# A nanobody against the helices of a YdeI/OmpD-like protein

A glutamate projects from a helix of our target, a bacterial bacteriocin resistance YdeI/OmpD-like protein. The starting nanobody surrounds it with aromatic rings and hydrogen bonds. All structures and binding changes here are computed predictions, not measurements.

Target sequence: METNTSIPEDLQKLFDQKETAYKNFQSFSASSKRIILEWILKAKKTETREKRIVHTVELAERNIKANH

Starting nanobody: EVQLVESGGGLVQPGGSLRLSCAASGFTFTVYFMSWVRQAPGKGLEWIGRISVFDNTKYNPSLKSLVTISRDNSKNTLYLQMNSLRAEDTATYYCAREDPSKVDSDDYLEALGYWGQGTTVTVSS

Folding the sequences together gives this model.
């Protein structure tokens, strides 16, 4: 059973405002999405997590994988 | 193109209050961290604070009691409320948008990618 790559609520809120970024992110491979989501989860401080979310969305808009 | 335009500067008496505005255009305002920075005459840049995409604020500890940062996403506008102003608060005040590629930087000034042209505040009797 493949693990699901569920998007956390905070990341989804930004994707809701950036439709192209959302569609591009969802087209990434399951492993690429997992790498990105784990990187966001590993942030120890709320500020760092929010920065990683913003970076993820900006790169996804351009079809680029964050943290790769 | 990204544009940031500050307004609301001017002359204010010591002890007074002032709210600065920063009108943003050319980008999706709601999905970026925004900062205020100031530069007193003859001095270096001083980071004032920032507001996150979820309206969480962080301030320079030396200024925390004097300033409040807010944003109105419906108007694409960033605000800086300043209270109990003193002569040392005389400066040019800039708004700036954070560079998302600087996710792990602890240098708040180096994280800033786009800057407005500034608005001047003079605190004098």
């Amino acid at each position: 059973m493949e693990t699901n790559t569920s998007i956390p609520e905070d990341l989804q809120k930004l994707f809701d405002q950036k439709e192209t970024a959302y569609k591009n992110f969802q087209s990434f491979s399951a492993s690429s999405k997992r790498i990105i989501l784990e990187w966001i989860l590993k942030a120890k401080k709320t500020e760092t997590r929010e920065k990683r979310i913003v970076h993820t969305v900006e790169l996804a808009e351009r079809n680029i994988k964050a943290n790769h | 193109e990204v544009q940031l335009v500050e307004s609301g500067g001017g002359l204010v008496q010591p002890g007074g209050s002032l709210r600065l505005s920063c009108a943003a255009s050319g980008f999706t305002f709601t999905v970026y961290f925004m900062s205020w920075v100031r530069q007193a005459p003859g001095k270096g840049l001083e980071w004032i604070g920032r507001i996150s995409v979820f309206d969480n604020t962080k301030y320079n500890p030396s200024l925390k009691s004097l300033v409040t940062i807010s944003r109105d996403n419906s108007k694409n506008t960033l605000y800086l409320q300043m209270n109990s102003l003193r002569a040392e608060d005389t400066a040019t005040y800039y708004c700036a948008r954070e560079d998302p590629s600087k996710v792990d930087s602890d240098d708040y000034l180096e994280a800033l990618g786009y800057w407005g042209q500034g608005t001047t505040v003079t605190v004098s009797s």

That glutamate is the target's Glu50. Numbering runs sequentially along each chain, without an antibody scheme. Each design mutates the binding loops (CDRs) of the incumbent, the best nanobody so far.

## Around the target's Glu50 and Lys51

Glu98Thr changes a CDR3 residue that only grazes the target's Lys51. If it goes ahead, the incumbent is predicted to remain the better binder by far. The variant has no reliable pose. Glu98 may supply an attraction to the lysine that needs little direct contact.

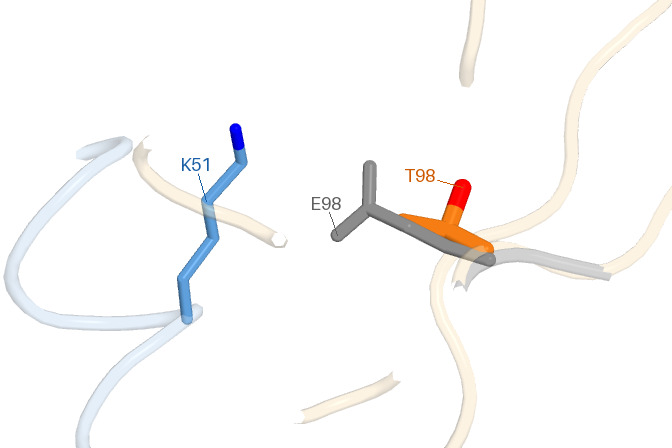
Glu98Thr laid onto the incumbent's pose near the target's Lys51, with the old side chain gray, the new one orange and target residues blue. The close-ups each come from a single predicted structure, whose polar contacts are dashed; a bond that most other predictions lack is treated as absent in the text.

Tyr32Leu and Phe33Tyr come together in CDR1, where Tyr32 brushes the target's Glu58 and Phe33 rests against its Glu50, Lys51 and Val54. This variant is modelled as a far worse binder than the incumbent. Its placement is uncertain, and neither mutation can be blamed separately.

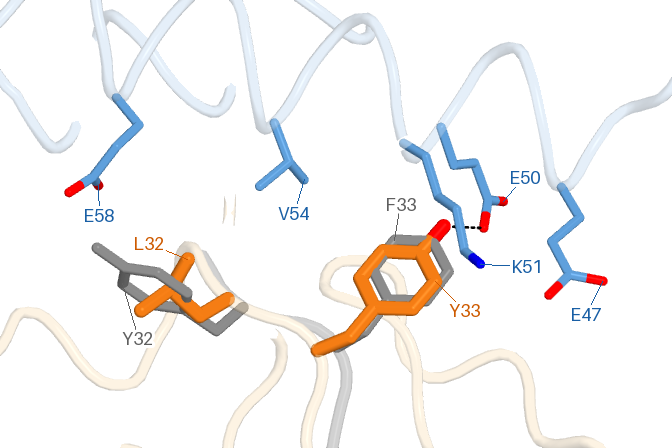
Tyr32Leu and Phe33Tyr with the target's Glu50, Lys51, Val54 and Glu58.

Thr30Arg replaces a hydrogen-bond partner of the target's Gln17, while Phe54Tyr alters a CDR2 ring lying against its Asp10, Lys13, Leu14 and Glu50. If both are introduced, binding is expected to weaken sharply. No dependable pose emerges, and added bulk at either site could be responsible.

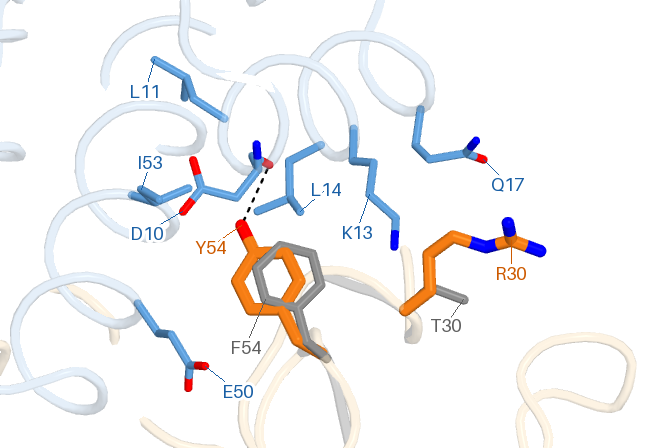
Thr30Arg and Phe54Tyr with the target's Asp10, Leu14, Gln17 and Glu50.

Phe33Arg alone puts a flexible cation in place of the ring covering the target's Glu50, Lys51 and Val54. The nanobody ends up with much poorer predicted binding and no trustworthy pose. Despite the nearby glutamate, this patch probably prefers a ring against the valine and the carbon stems of its charged residues.

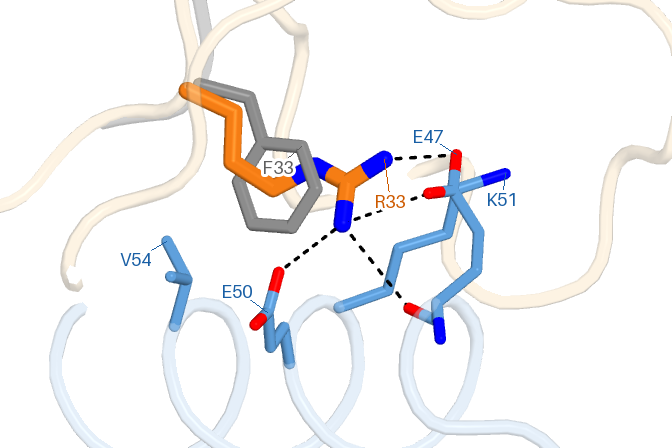
Phe33Arg with the target's Glu47, Glu50, Lys51 and Val54.

Phe33Trp and Phe54Trp enlarge both rings flanking the target's Glu50. The variant probably binds far less strongly, according to the model. It cannot be placed with confidence, so crowding at one or both sites is only a guess.

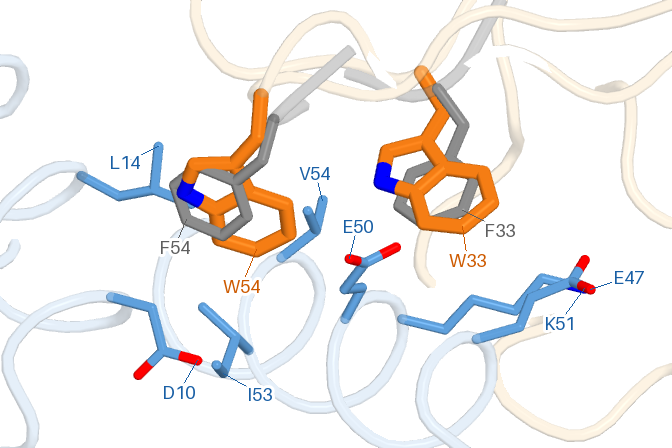
Phe33Trp and Phe54Trp with the target's Leu14, Glu50, Lys51 and Val54.

Ser52Ile swaps out a CDR2 serine that hydrogen-bonds to the target's Glu50. In this nanobody, it greatly reduces predicted binding and leaves no clear pose. Isoleucine has no hydroxyl, and may press a greasy branch against the carboxylate.

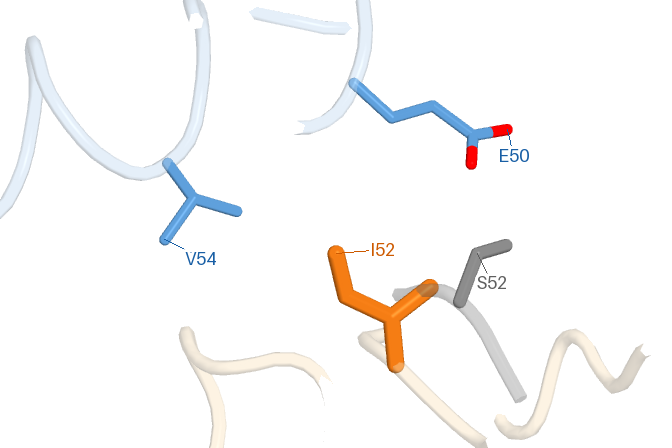
Ser52Ile with the target's Glu50 and Val54.

Phe54Lys replaces the ring lying on the target's Asp10, Lys13, Leu14 and Glu50. With this change, the incumbent is expected to stay far ahead. There is no convincing pose, but lysine plausibly covers Leu14 poorly, and Lys13 may offset any pull from the acids.

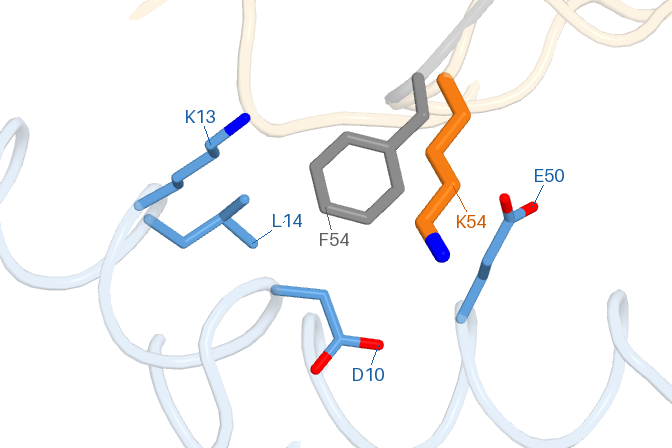
Phe54Lys with the target's Asp10, Lys13, Leu14 and Glu50.

## The charged rim

Tyr32Lys and Arg97Lys alter nanobody residues that each skim the target's Glu58. The variant is predicted to be a worse binder than the incumbent. Lys32 forms a salt bridge with Glu58, but Lys97 finds no steady partner. Elsewhere, the nanobody's Lys58 loses its bridge to the target's Glu47, which now lies near the binder's like-charged Glu98. Packing on the target's Gln17 and Val54 also suffers, so the costs seem to outweigh the new bridge.

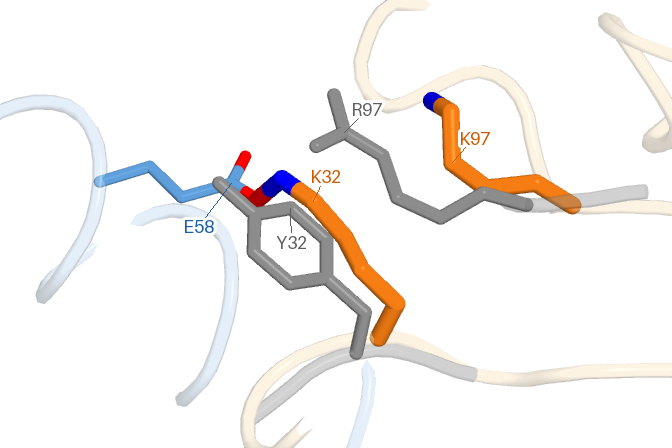
Tyr32Lys and Arg97Lys with the target's Glu58.

Ser105Glu changes a CDR3 residue in glancing contact with the target's Lys51. Once it is introduced, binding is predicted to improve, and this design becomes the incumbent. Glu105 still scarcely reaches the lysine, so the contacts do not explain the gain, though longer-range attraction might.

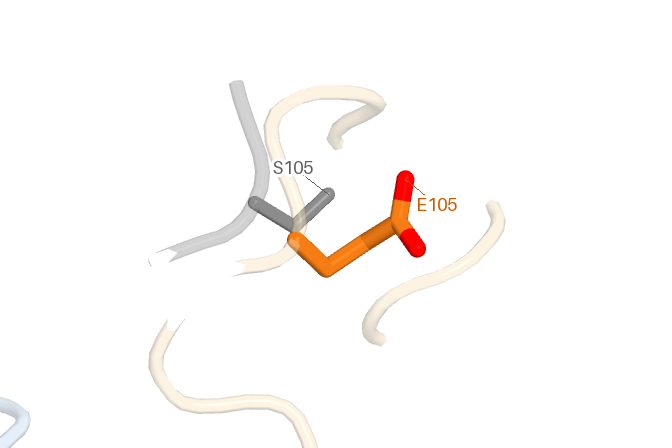
Ser105Glu, with no target residue close enough to be drawn.

## CDR1 and the target's Val54

Val31Phe enlarges a side chain nestled against the target's Leu14, Gln17 and Lys18. The nanobody ends up binding far worse in the model. Phe31 leaves Gln17 and reaches the target's Val54 and Val57, while the binder's Phe33 and Pro100 both lose Val54. The ring appears to displace its neighbors, a cost that a salt bridge from the binder's Asp104 to the target's Arg52 does not repay.

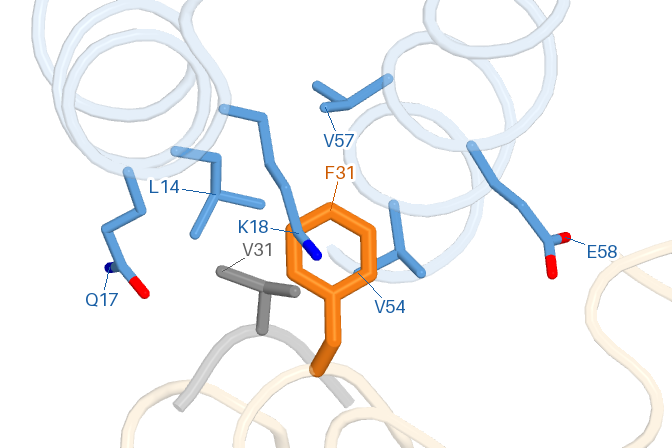
Val31Phe with the target's Leu14, Gln17, Lys18, Val54 and Val57.

Phe33His puts a smaller, polar ring where phenylalanine meets the target's Glu50, Lys51 and Val54. This variant is predicted to bind more strongly, and His33 joins Glu105 in the incumbent. Histidine keeps the packing and hydrogen-bonds to the backbone of Glu50. The binder's Arg50 also gains a salt bridge to that glutamate, while its Glu105 backbone and Tyr108 hydrogen-bond to the target's Lys51 and Glu47, respectively. A compact ring may let these polar partners settle together.

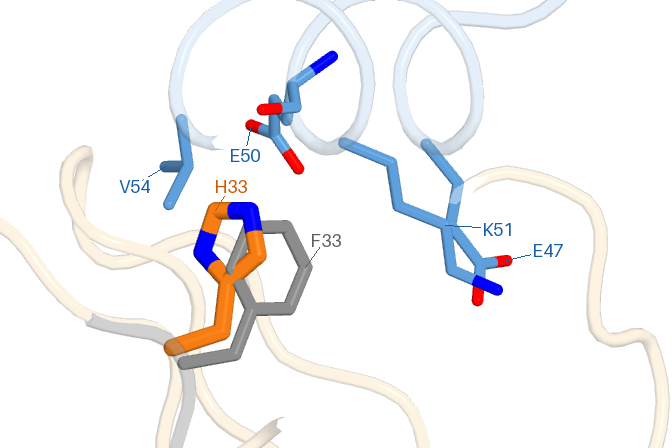
Phe33His with the target's Glu47, Glu50, Lys51 and Val54.

## Along the target helix from Glu47 to Glu58

Pro100Asp changes a CDR3 proline that leans on the target's Val54 and Glu58 and hydrogen-bonds through its backbone to His55. The mutation sharply reduces computed binding. No reliable pose remains, and repulsion between aspartate and Glu58 is a likely cause.

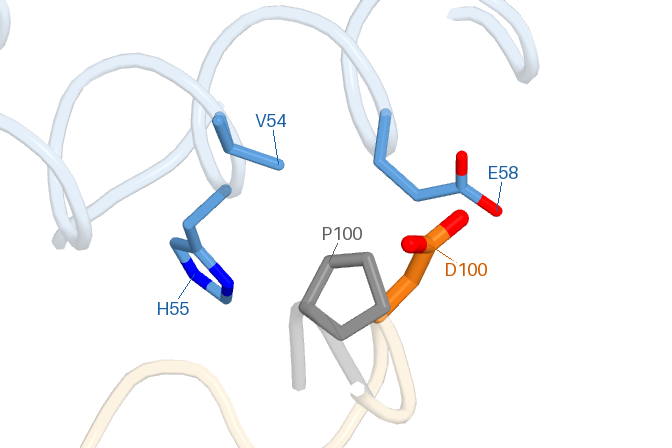
Pro100Asp laid onto the incumbent's pose, with the target's Val54, His55 and Glu58.

Thr28Asn and Ser52Tyr replace residues that touch and hydrogen-bond to the target's Lys18 and Glu50, respectively. If they go ahead, the incumbent is predicted to be much the better binder. The pose is unresolved. Together with Ser52Ile, this suggests little room at position 52, although Thr28Asn could contribute.

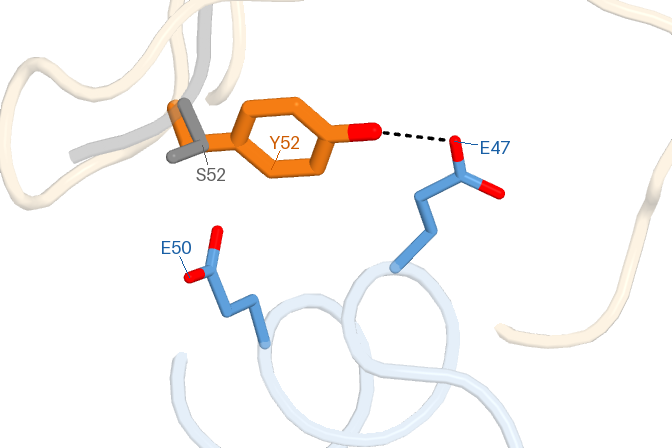
Ser52Tyr with the target's Glu47 and Glu50.

Lys58Arg exchanges cations at a CDR2 salt bridge to the target's Glu47. The variant is modelled as about as good a binder as the incumbent, and lysine stays. Arginine makes the same bridge, suggesting that charge matters more than shape here.

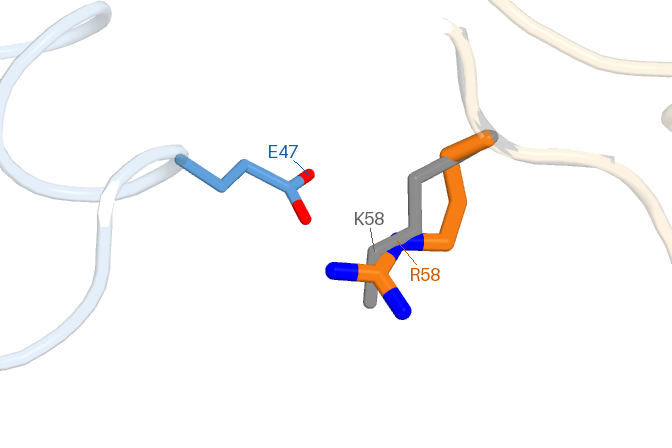
Lys58Arg with the target's Glu47.

Val53Pro alters a CDR2 residue touching the target's Leu14 and Val54. With proline introduced, binding is expected to improve, and the mutation is carried forward. Pro53 retains only Val54, and the binder's His33 and Arg50 lose their polar links to the target's Glu50. The contacts do not account for the gain, but proline may stiffen the loop in a useful shape.

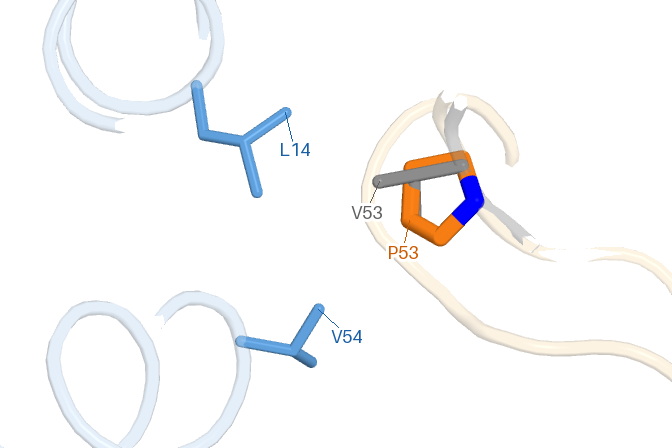
Val53Pro with the target's Leu14 and Val54.

Pro100Ala trims the proline beside the target's Val54, His55 and Glu58. Predicted binding ends up about where it was, so the incumbent stands. Alanine preserves the packing and the backbone hydrogen bond, so a small nonpolar residue seems sufficient.

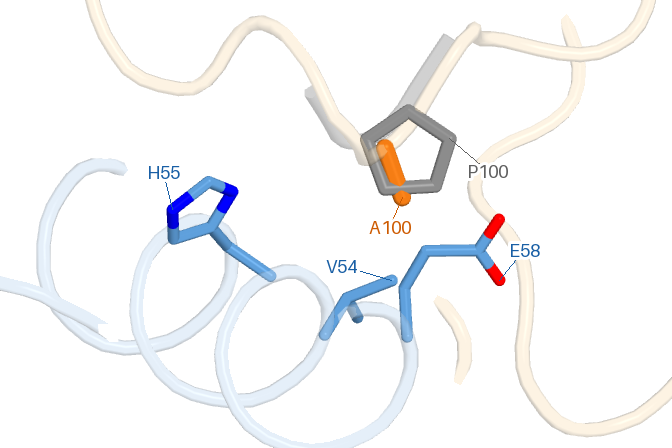
Pro100Ala with the target's Val54, His55 and Glu58.

His33Phe and Pro100Ala pair that trim with a change of the ring on the target's Glu50, Lys51 and Val54. The variant probably binds more strongly, by the model's estimate, and both mutations are kept. Phe33 covers the same residues, while Ala100 holds the target's His55 and Glu58 but leaves Val54. The binder's Glu98 gains a salt bridge to the target's Lys51, although its Glu105 and Tyr108 lose their hydrogen bonds and Asn56 loses packing on Glu50. Since Pro100Ala alone changes little, phenylalanine appears to help here. The preferred ring may depend on Pro53, Ala100 or both.

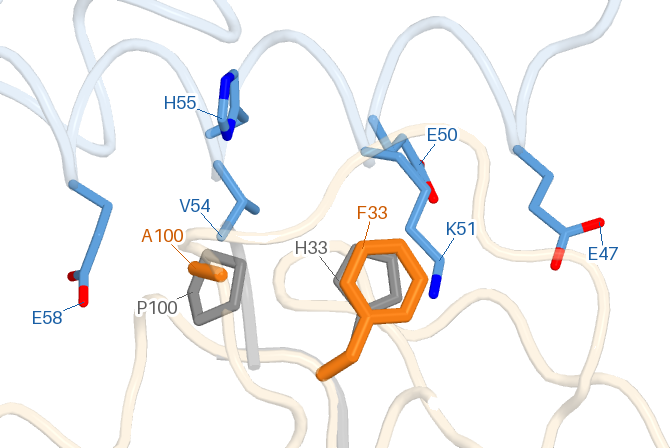
His33Phe and Pro100Ala with the target's Glu50, Lys51, Val54, His55 and Glu58.

## The whole interface

This last design is the best overall, with a confidently modelled interface and far better predicted binding than the start. Its net mutations are Val53Pro, Pro100Ala and Ser105Glu.

Final nanobody: EVQLVESGGGLVQPGGSLRLSCAASGFTFTVYFMSWVRQAPGKGLEWIGRISPFDNTKYNPSLKSLVTISRDNSKNTLYLQMNSLRAEDTATYYCAREDASKVDEDDYLEALGYWGQGTTVTVSS

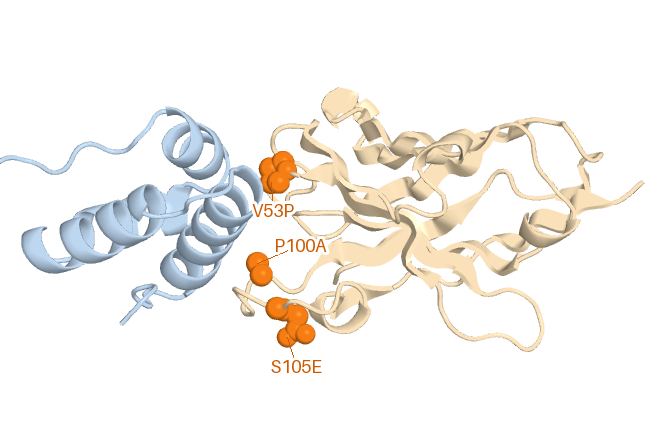
The final complex, with the target pale blue, the nanobody pale orange and side chains that differ from the start as orange spheres.

The predictions favor compact packing over the target's Leu14 and Val54, supplied by the binder's Val31, Pro53, Phe54 and a modest ring at 33, either Phe or His depending on context. The target's Glu50 takes hydrogen bonds from the binder's small, polar Ser52 and Asn56. In CDR3, Pro or Ala suits position 100, while Val103 reaches the target's Trp39 and His55.

Around this core, the predictions favor complementary charges: the binder's Arg50 and Lys or Arg at 58 face the target's Glu47, and its Glu98 and Glu105 supply negative charge on the side of the target's Lys51. They argue against bulk at binder positions 31 and 52, flexible cations at 33 or 54, enlarging both of those rings together, and an acid at 100.